The target is 2-amino-4-hydroxy-6-hydroxymethyldihydropteridine pyrophosphokinase from Bacteroidota.

Target sequence: MNTAIVMLGSNYNKEDNIEIAKAKLNEYFEILRESSLMHTEPIGQKYKTKFLNQAVQLFSDESARDTIRHFKNIENDLGRSAQTNIAGVVPIDIDLIFWNGKQKRSDYDKYDFVKQCVDEIIDRSKFKIQD

Starting antibody Fv, numbered sequentially along each chain: VH: EVQLVESGGGLVQPGGSLRLSCAASGFTISDSLMSWVRQAPGKGLEWVASIRAGYDLTDYADSVKGRFTISADTSKNTAYLQMNSLRAEDTAVYYCARVGEPLGPLDLWGQGTLVTVSS VL: DIQMTQSPSSLSASVGDRVTITCRASQDIESKLAWYQQKPGKAPKLLIYSASSLQSGVPSRFSGSGSGTDFTLTISSLQPEDFATYYCQQKYRRLFTFGQGTKVEIK

Structure prediction before any mutation:
Amino acid sequence: MNTAIVMLGSNYNKEDNIEIAKAKLNEYFEILRESSLMHTEPIGQKYKTKFLNQAVQLFSDESARDTIRHFKNIENDLGRSAQTNIAGVVPIDIDLIFWNGKQKRSDYDKYDFVKQCVDEIIDRSKFKIQD
Amino acid sequence: EVQLVESGGGLVQPGGSLRLSCAASGFTISDSLMSWVRQAPGKGLEWVASIRAGYDLTDYADSVKGRFTISADTSKNTAYLQMNSLRAEDTAVYYCARVGEPLGPLDLWGQGTLVTVSS
Amino acid sequence: DIQMTQSPSSLSASVGDRVTITCRASQDIESKLAWYQQKPGKAPKLLIYSASSLQSGVPSRFSGSGSGTDFTLTISSLQPEDFATYYCQQKYRRLFTFGQGTKVEIK
């Protein structure tokens, strides 16, 4: 059993796409915990609309690589494409932040909203951060 | 030695109830995904329910949803299947199995316990 | 739900024969397939996981192949102890399903 903490983000049909993404994740993985939803301003110059964000803790019996492949397939199923990317539209992003306590993205250290969402999960679970 | 031992099967009338137990030894079920799989006489294997022990995360086949409840007691290293509103089509040998790693095959099976639902 | 269809439903074979059993998934399951052997009155036993990986303690005459939707279990030289029923199972979705089984009988 592997434990993952992922960040969901959307700037288009935000509430619906986050709920659909969680339903699709639950086809492959057990979802144990969810953070509060958090609205944020877009990061960088590409995106003009506000994001809705949420962290989830899930269990996977697959490798990290295969788990990330499911995330990419779900992103594509919800309409991620070259056209939406050029338009600055993010139907859904699913980013692996921690895998078995090991940090996989610097976003946790860089962005207050990532740290806040993820910390809601870490403070309420058996999950331990590895150095 | 690593093993699973089912118990609690027997003869019961339609509409009755029965509780199955699955005692694990040689490993701890705390983080294991434990499953019940049944086999009607002369028929194939059918998944019934699963639980991530220690987290109370459960799944059920549509055929048993609302009638059966899977649970686990990690202090006793035992999983349970509470079967209510039993029907003739629930007649089967019930196996307890562990979902192993990687990729989740059922790598450990008990010997099974027979449940007969008959008027 | 992902349906798993096995072929044939039964077959008769002699000791020493090469036996091939197929399993077809209703959708792409990558290589997330397991094979089980079951003898009468006994619990199933895992043979193959991840479509082609042999479980520890399983004889090398058993092999698995395939990906996507079409999978094969092969017994290269059938032995007396191999007369059993064989099941495939998908593990692509969290809610897993079995094939209907293939009975291998002695002739």
């Amino acid at each position: 059993m592997n434990t993952a903490i992922v960040m969901l983000g959307s700037n288009y049909n935000k509430e619906d796409n986050i709920e659909i993404a969680k339903a699709k994740l639950n086809e492959y993985f057990e979802i144990l915990r969810e953070s509060s939803l958090m609205h944020t301003e877009p990061i960088g110059q590409k995106y003009k609309t506000k994001f809705l964000n949420q962290a989830v803790q899930l269990f996977s019996d697959e490798s990290a690589r295969d788990t990330i492949r499911h995330f990419k397939n779900i992103e594509n199923d919800l309409g991620r494409s070259a056209q939406t990317n050029i338009a600055g539209v993010v139907p859904i992003d699913i980013d692996l932040i921690f895998w078995n306590g090991k940090q996989k993205r610097s976003d946790y250290d860089k962005y207050d909203f990532v740290k806040q969402c993820v910390d809601e999960i870490i403070d309420r679970s058996k999950f331990k951060i590895q150095d | 030695e690593v093993q699973l031992v089912e118990s609690g099967g027997g003869l019961v009338q339609p509409g009755g109830s029965l509780r199955l137990s699955c005692a694990a030894s040689g490993f701890t079920i705390s983080d294991s995904l434990m499953s019940w799989v049944r086999q009607a006489p002369g028929k194939g294997l059918e998944w019934v329910a699963s639980i991530r022990a220690g987290y109370d995360l459960t799944d059920y086949a549509d055929s048993v949803k609302g009638r059966f409840t899977i649970s686990a007691d990690t202090s006793k290293n035992t999983a349970y299947l509470q079967m209510n509103s039993l029907r003739a089509e629930d007649t089967a040998v019930y196996y307890c199995a562990r979902v192993g790693e990687p990729l989740g095959p059922l790598d450990l099976w008990g010997q099974g316990t027979l449940v007969t639902v008959s008027s | 739900d992902i349906q798993m269809t096995q072929s044939p439903s039964s077959l008769s074979a002699s000791v020493g024969d090469r036996v091939t059993i197929t399993c077809r998934a209703s959708q792409d399951i990558e290589s997330k397939l397991a094979w089980y052997q079951q003898k009468p009155g006994k619990a199933p036993k895992l043979l193959i996981y991840s479509a082609s990986s042999l479980q520890s303690g399983v004889p090398s005459r058993f092999s698995g192949s395939g990906s996507g939707t079409d999978f094969t279990l092969t017994i290269s030289s059938l032995q007396p102890e191999d007369f059993a029923t064989y099941y495939c199972q998908q593990k692509y979705r969290r809610l897993f399903t079995f094939g209907q089984g293939t009975k291998v009988e002695i002739k």

Every structure and binding outcome here is a prediction, with no experimental measurement behind it.

## VL arginine 93 to lysine

Changing arginine 93 to lysine in CDR-L3 makes the antibody more likely to bind, by the model. Lysine keeps the salt bridge to the target's Glu27 and still rests against Tyr28, giving up only the packing on Glu27. These contacts don't explain the gain, but the mutant becomes the working design.

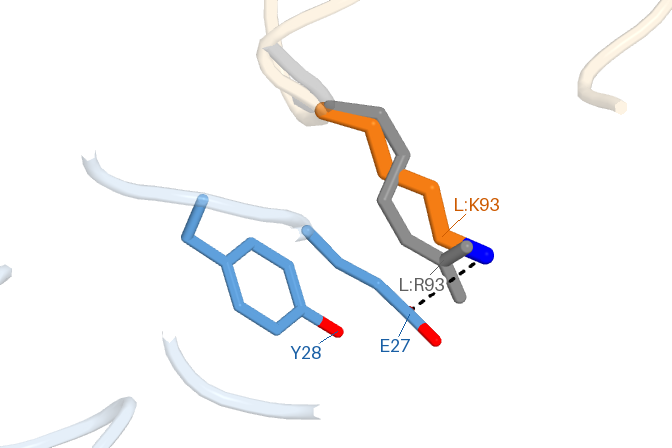
VL arginine 93 (gray) to lysine (orange), with the target's Glu27 and Tyr28 (blue). Throughout, dashed lines are the polar contacts of just the one model drawn; a bond that most other predictions lack is treated as absent in the text.

## VL tyrosine 92 to arginine

Next door, tyrosine 92 to arginine has a negative predicted effect. The tyrosine ring lies against the target's Tyr28 and His70, which belong to separate helices. Arginine reaches only Tyr28, and VL Lys32 loses its salt bridge to the target's Asp66. Either loss could contribute, and tyrosine stays.

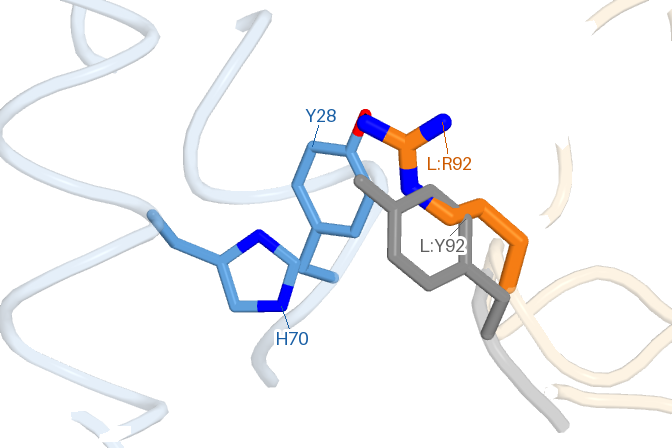
VL tyrosine 92 to arginine, beside the target's Tyr28 and His70.

## VL lysine 93 to asparagine

With lysine 93 changed to asparagine, the mutant is expected to be a much weaker binder, and the model cannot place it reliably on the target. Asparagine is short and neutral, so it cannot form the salt bridge to Glu27 that arginine and lysine share. A long, positive side chain seems important here.

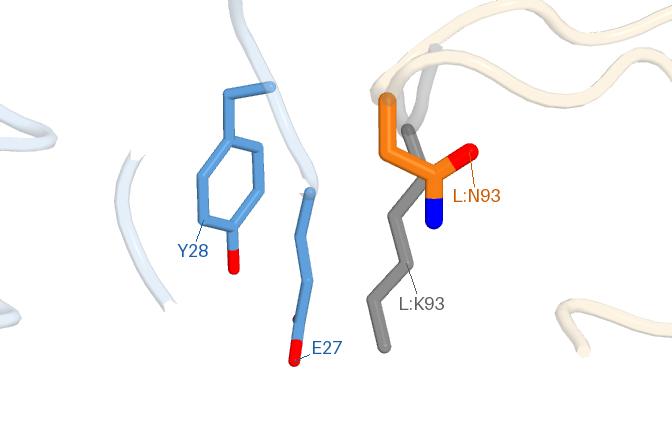
VL lysine 93 to asparagine, overlaid on the earlier pose with the target's Glu27 and Tyr28.

## VL tyrosine 92 to isoleucine

Tyrosine 92 to isoleucine leaves the antibody less likely to bind, by the model. Isoleucine holds on to the target's His70 but loses Tyr28, the reverse of what arginine does. Tyrosine's advantage is probably a ring broad enough to touch both, and it stays.

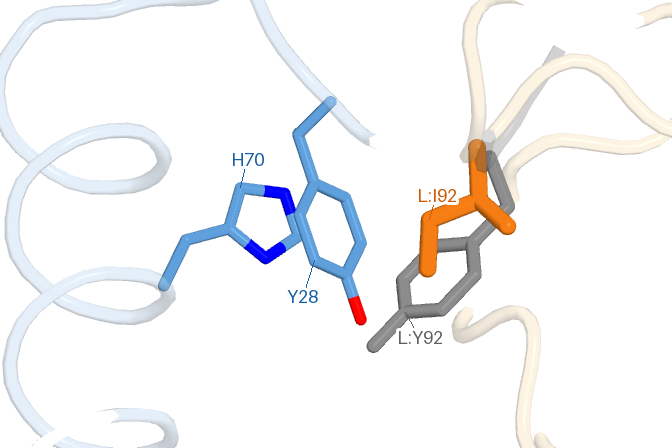
VL tyrosine 92 to isoleucine, with the target's Tyr28 and His70.

## VH glutamate 101 to methionine

In CDR-H3, the predicted effect of glutamate 101 to methionine is about neutral. Glutamate hydrogen-bonds to the backbone of the target's Met1, whereas methionine lies against Asp61 instead. The exchange may simply be even, and the working design keeps glutamate.

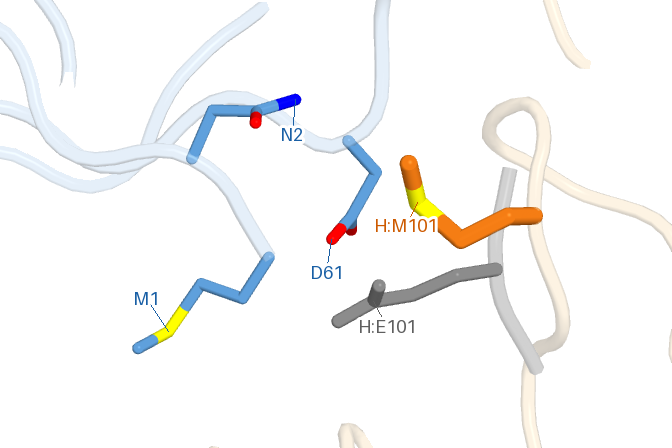
VH glutamate 101 to methionine, near the target's Met1, Asn2 and Asp61.

## VH arginine 52 to glutamate

Arginine 52 to glutamate, in CDR-H2, has a strongly negative predicted effect, and no trustworthy complex emerges. The arginine forms salt bridges with the target's Glu30 and Asp61 while lying against Met1 and Glu30. Reversing its charge presumably turns attraction to those acids into repulsion.

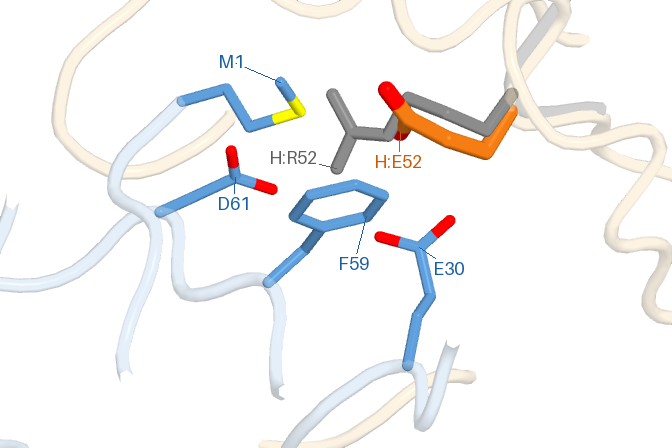
VH arginine 52 to glutamate, overlaid on the earlier pose with the target's Met1, Glu30, Phe59 and Asp61.

## VL arginine 94 to serine

Changing arginine 94 to serine in CDR-L3 makes binding far less likely, by the model, and leaves the docking uncertain. Arginine hydrogen-bonds to the side chain and backbone of the target's Asn26 and stretches across Tyr28, Phe29 and Glu30, while its own backbone pairs with that of Glu27. Serine could still offer the backbone, so the problem is probably lost reach, lost charge or both.

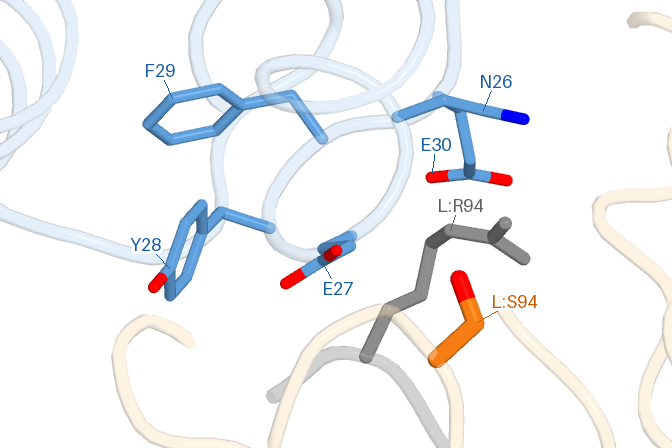
VL arginine 94 to serine, overlaid on the earlier pose with the target's Asn26 through Glu30.

## VL glutamate 30 to lysine

A much weaker binder is expected from glutamate 30 to lysine in CDR-L1, and the model settles on no convincing arrangement. This glutamate forms a salt bridge with the target's Arg69 but also sits near the acidic Glu62 and Asp66. Lysine might suit those acids, yet it would face Arg69 with a like charge, which appears to matter more.

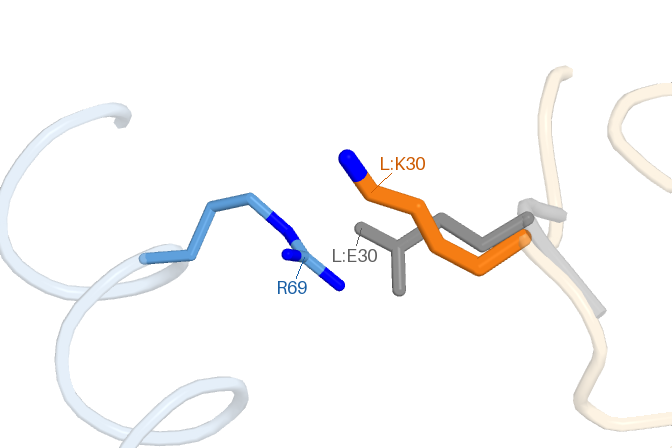
VL glutamate 30 to lysine, overlaid on the earlier pose with the target's Arg69.

## VH arginine 52 to tyrosine

For arginine 52 to tyrosine, the predicted effect is severely negative, with no dependable binding geometry. Tyrosine offers bulk and a hydroxyl but cannot form salt bridges with the target's Glu30 and Asp61. Since a neutral replacement fares badly too, the positive charge itself seems to be needed, and arginine remains.

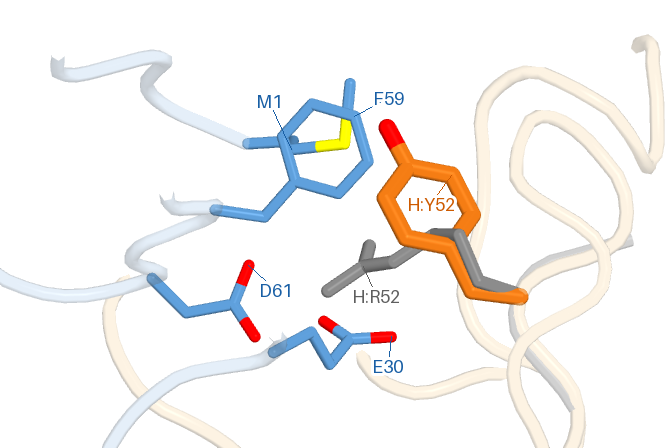
VH arginine 52 to tyrosine, overlaid on the earlier pose with the target's Met1, Glu30, Phe59 and Asp61.

## VH leucine 103 to isoleucine

Leucine 103 to isoleucine, in CDR-H3, leaves the antibody about as likely to bind, by the model. Leucine's backbone hydrogen-bonds to that of the target's Asp61, while isoleucine makes no consistent contact. That bond looks dispensable, but with nothing gained, the change is not kept.

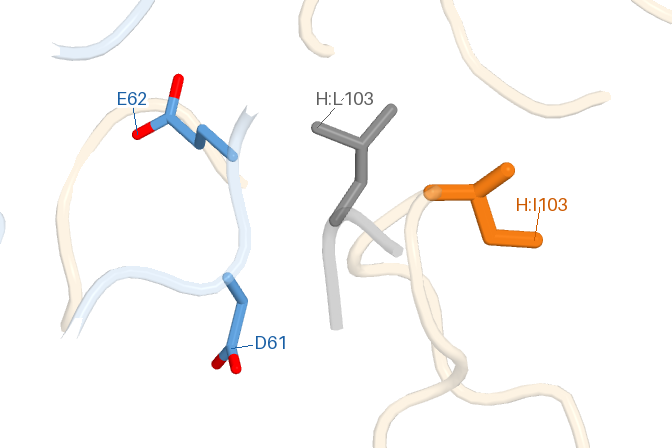
VH leucine 103 to isoleucine, near the target's Asp61 and Glu62.

## VH leucine 33 to alanine

The mutant with leucine 33 changed to alanine in CDR-H1 is expected to be a far weaker binder, and its position on the target is unresolved. Leucine only grazes the target's Glu30 and Asp61, too little to explain such a drop. It may instead support neighboring antibody residues, such as VH Arg52.

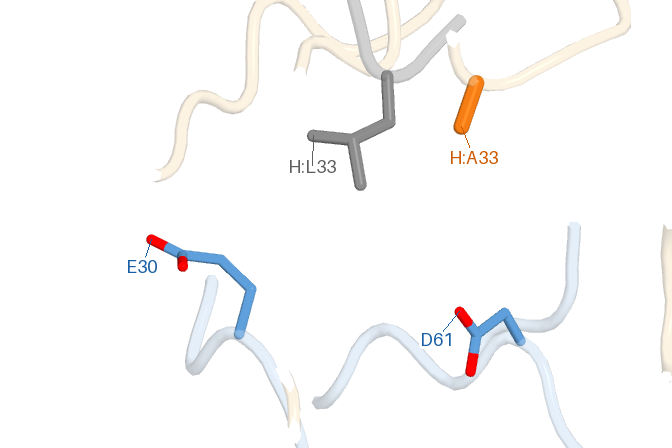
VH leucine 33 to alanine, overlaid on the earlier pose with the target's Glu30 and Asp61.

## VL arginine 94 to lysine

Arginine 94 to lysine has a positive predicted effect. Lysine preserves the hydrogen bonds to the target's Asn26 and the backbone pairing with Glu27, and adds a hydrogen bond to the backbone of Phe29. Its packing shifts from Phe29 and Glu30 toward Glu27, and VL Tyr92 gains a hydrogen bond to the target's Asn73.

Lysine retains the length and charge that serine lacks, and its compact tip may fit better among the backbone carbonyls at this helix end. This mutant is the new working design.

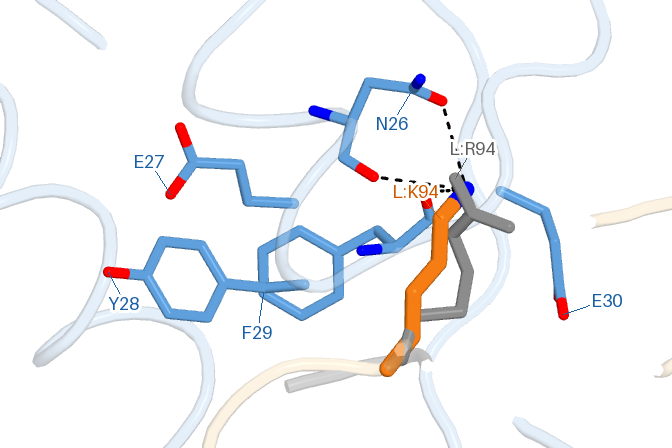
VL arginine 94 to lysine, with the target's Asn26 through Glu30.

## VH leucine 57 to threonine

By the model, leucine 57 to threonine in CDR-H2 makes binding less likely. Leucine covers the target's Glu30, Leu32 and Phe59, a largely hydrophobic patch on its strands. Threonine trades that for a hydrogen bond to Glu30, and VH Leu103 loses its backbone bond to the target's Asp61. The new polar contact apparently cannot repay the lost packing, so leucine stays.

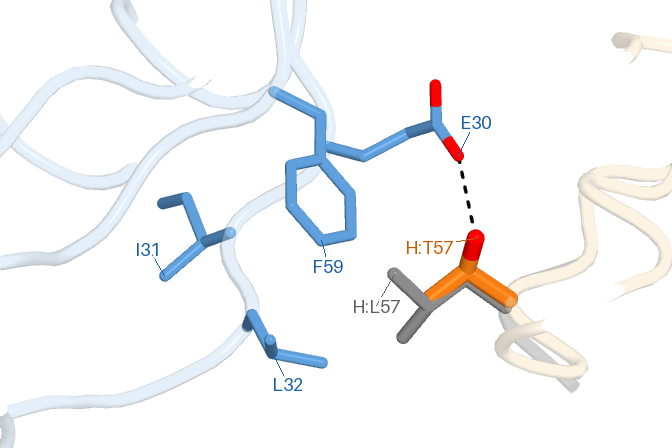
VH leucine 57 to threonine, with the target's Glu30, Ile31, Leu32 and Phe59.

## VH leucine 103 to aspartate

Leucine 103 to aspartate is expected to give a stronger binder. The backbone bond to the target's Asp61 and the packing on Glu62 disappear, and the new negative charge sits near Glu62 and Asp66. VL Glu30 also comes close to Glu62, and VL Tyr92 loses its bond to Asn73. These contacts look unfavorable and do not account for the gain, but the change joins the working design.

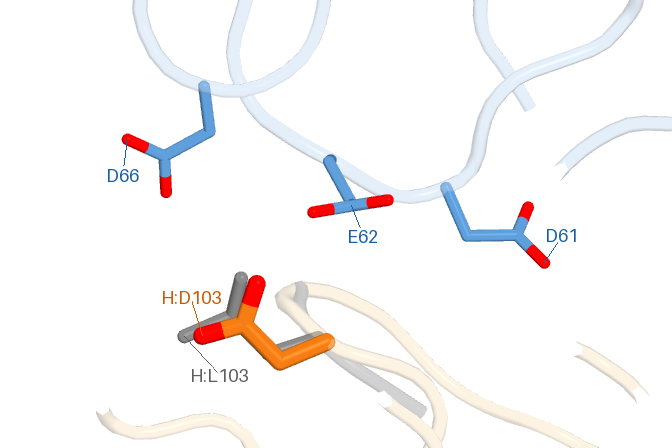
VH leucine 103 to aspartate, near the target's Asp61, Glu62 and Asp66.

## VH leucine 57 to histidine

The predicted effect of leucine 57 to histidine is negative. Histidine still touches the target's Glu30 and Leu32 but misses Phe59. Nearby, VH Arg52 settles against the target's Glu30 and loses its salt bridge to Asp61, while VH Asp59 and Glu101 no longer sit close to like charges. As with threonine, a more polar residue leaves Phe59 less covered, a plausible shared cause. Leucine stays.

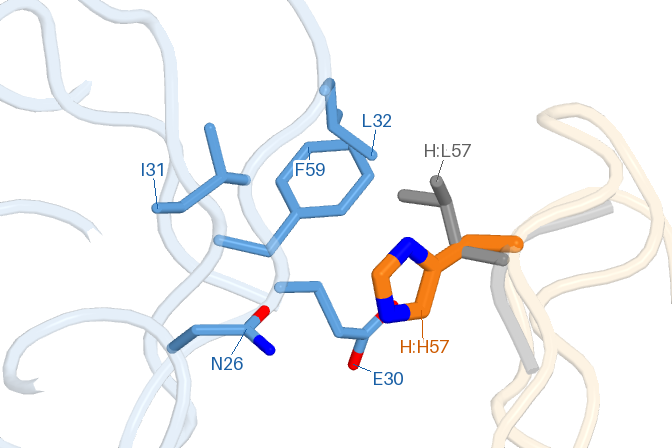
VH leucine 57 to histidine, with the target's Asn26, Glu30, Ile31, Leu32 and Phe59.

## What the target wants

The best design carries VL arginine 93 to lysine, VL arginine 94 to lysine and VH leucine 103 to aspartate. By the model, it is far more likely to bind than the starting antibody, and its interface is predicted with confidence.

Final sequence: VH: EVQLVESGGGLVQPGGSLRLSCAASGFTISDSLMSWVRQAPGKGLEWVASIRAGYDLTDYADSVKGRFTISADTSKNTAYLQMNSLRAEDTAVYYCARVGEPDGPLDLWGQGTLVTVSS VL: DIQMTQSPSSLSASVGDRVTITCRASQDIESKLAWYQQKPGKAPKLLIYSASSLQSGVPSRFSGSGSGTDFTLTISSLQPEDFATYYCQQKYKKLFTFGQGTKVEIK

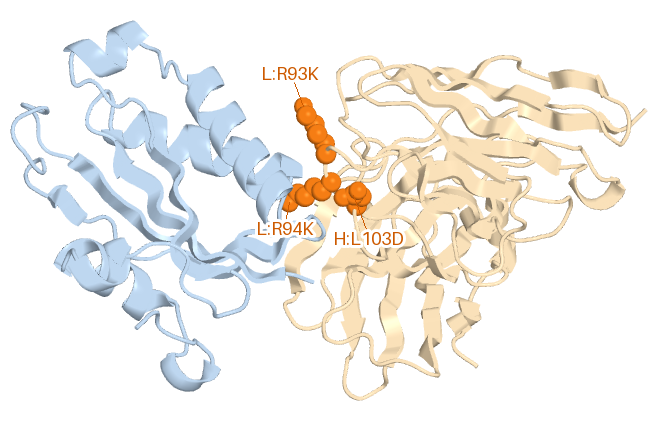
The final complex, with the target pale blue, the antibody pale orange and the changed side chains as orange spheres.

The predictions favor charge matched to specific partners: arginine at VH 52 for the target's Glu30 and Asp61, and glutamate at VL 30 for Arg69. They favor long, positive side chains at VL 93 and 94, lysine above arginine, to engage the stretch from Asn26 to Phe29.

For packing, they prefer tyrosine at VL 92, spanning the target's Tyr28 and His70, and leucine at VH 57, covering Leu32 and Phe59. Leucine at VH 33 is worth keeping despite its slight contact. VH 101 and 103 look more tolerant, with aspartate preferred at 103 for reasons the contacts leave open.

The predictions argue against reversing or removing the key paired charges, shortening VL 93 or 94, shrinking VH 33, losing the ring at VL 92, and putting polar residues at VH 57.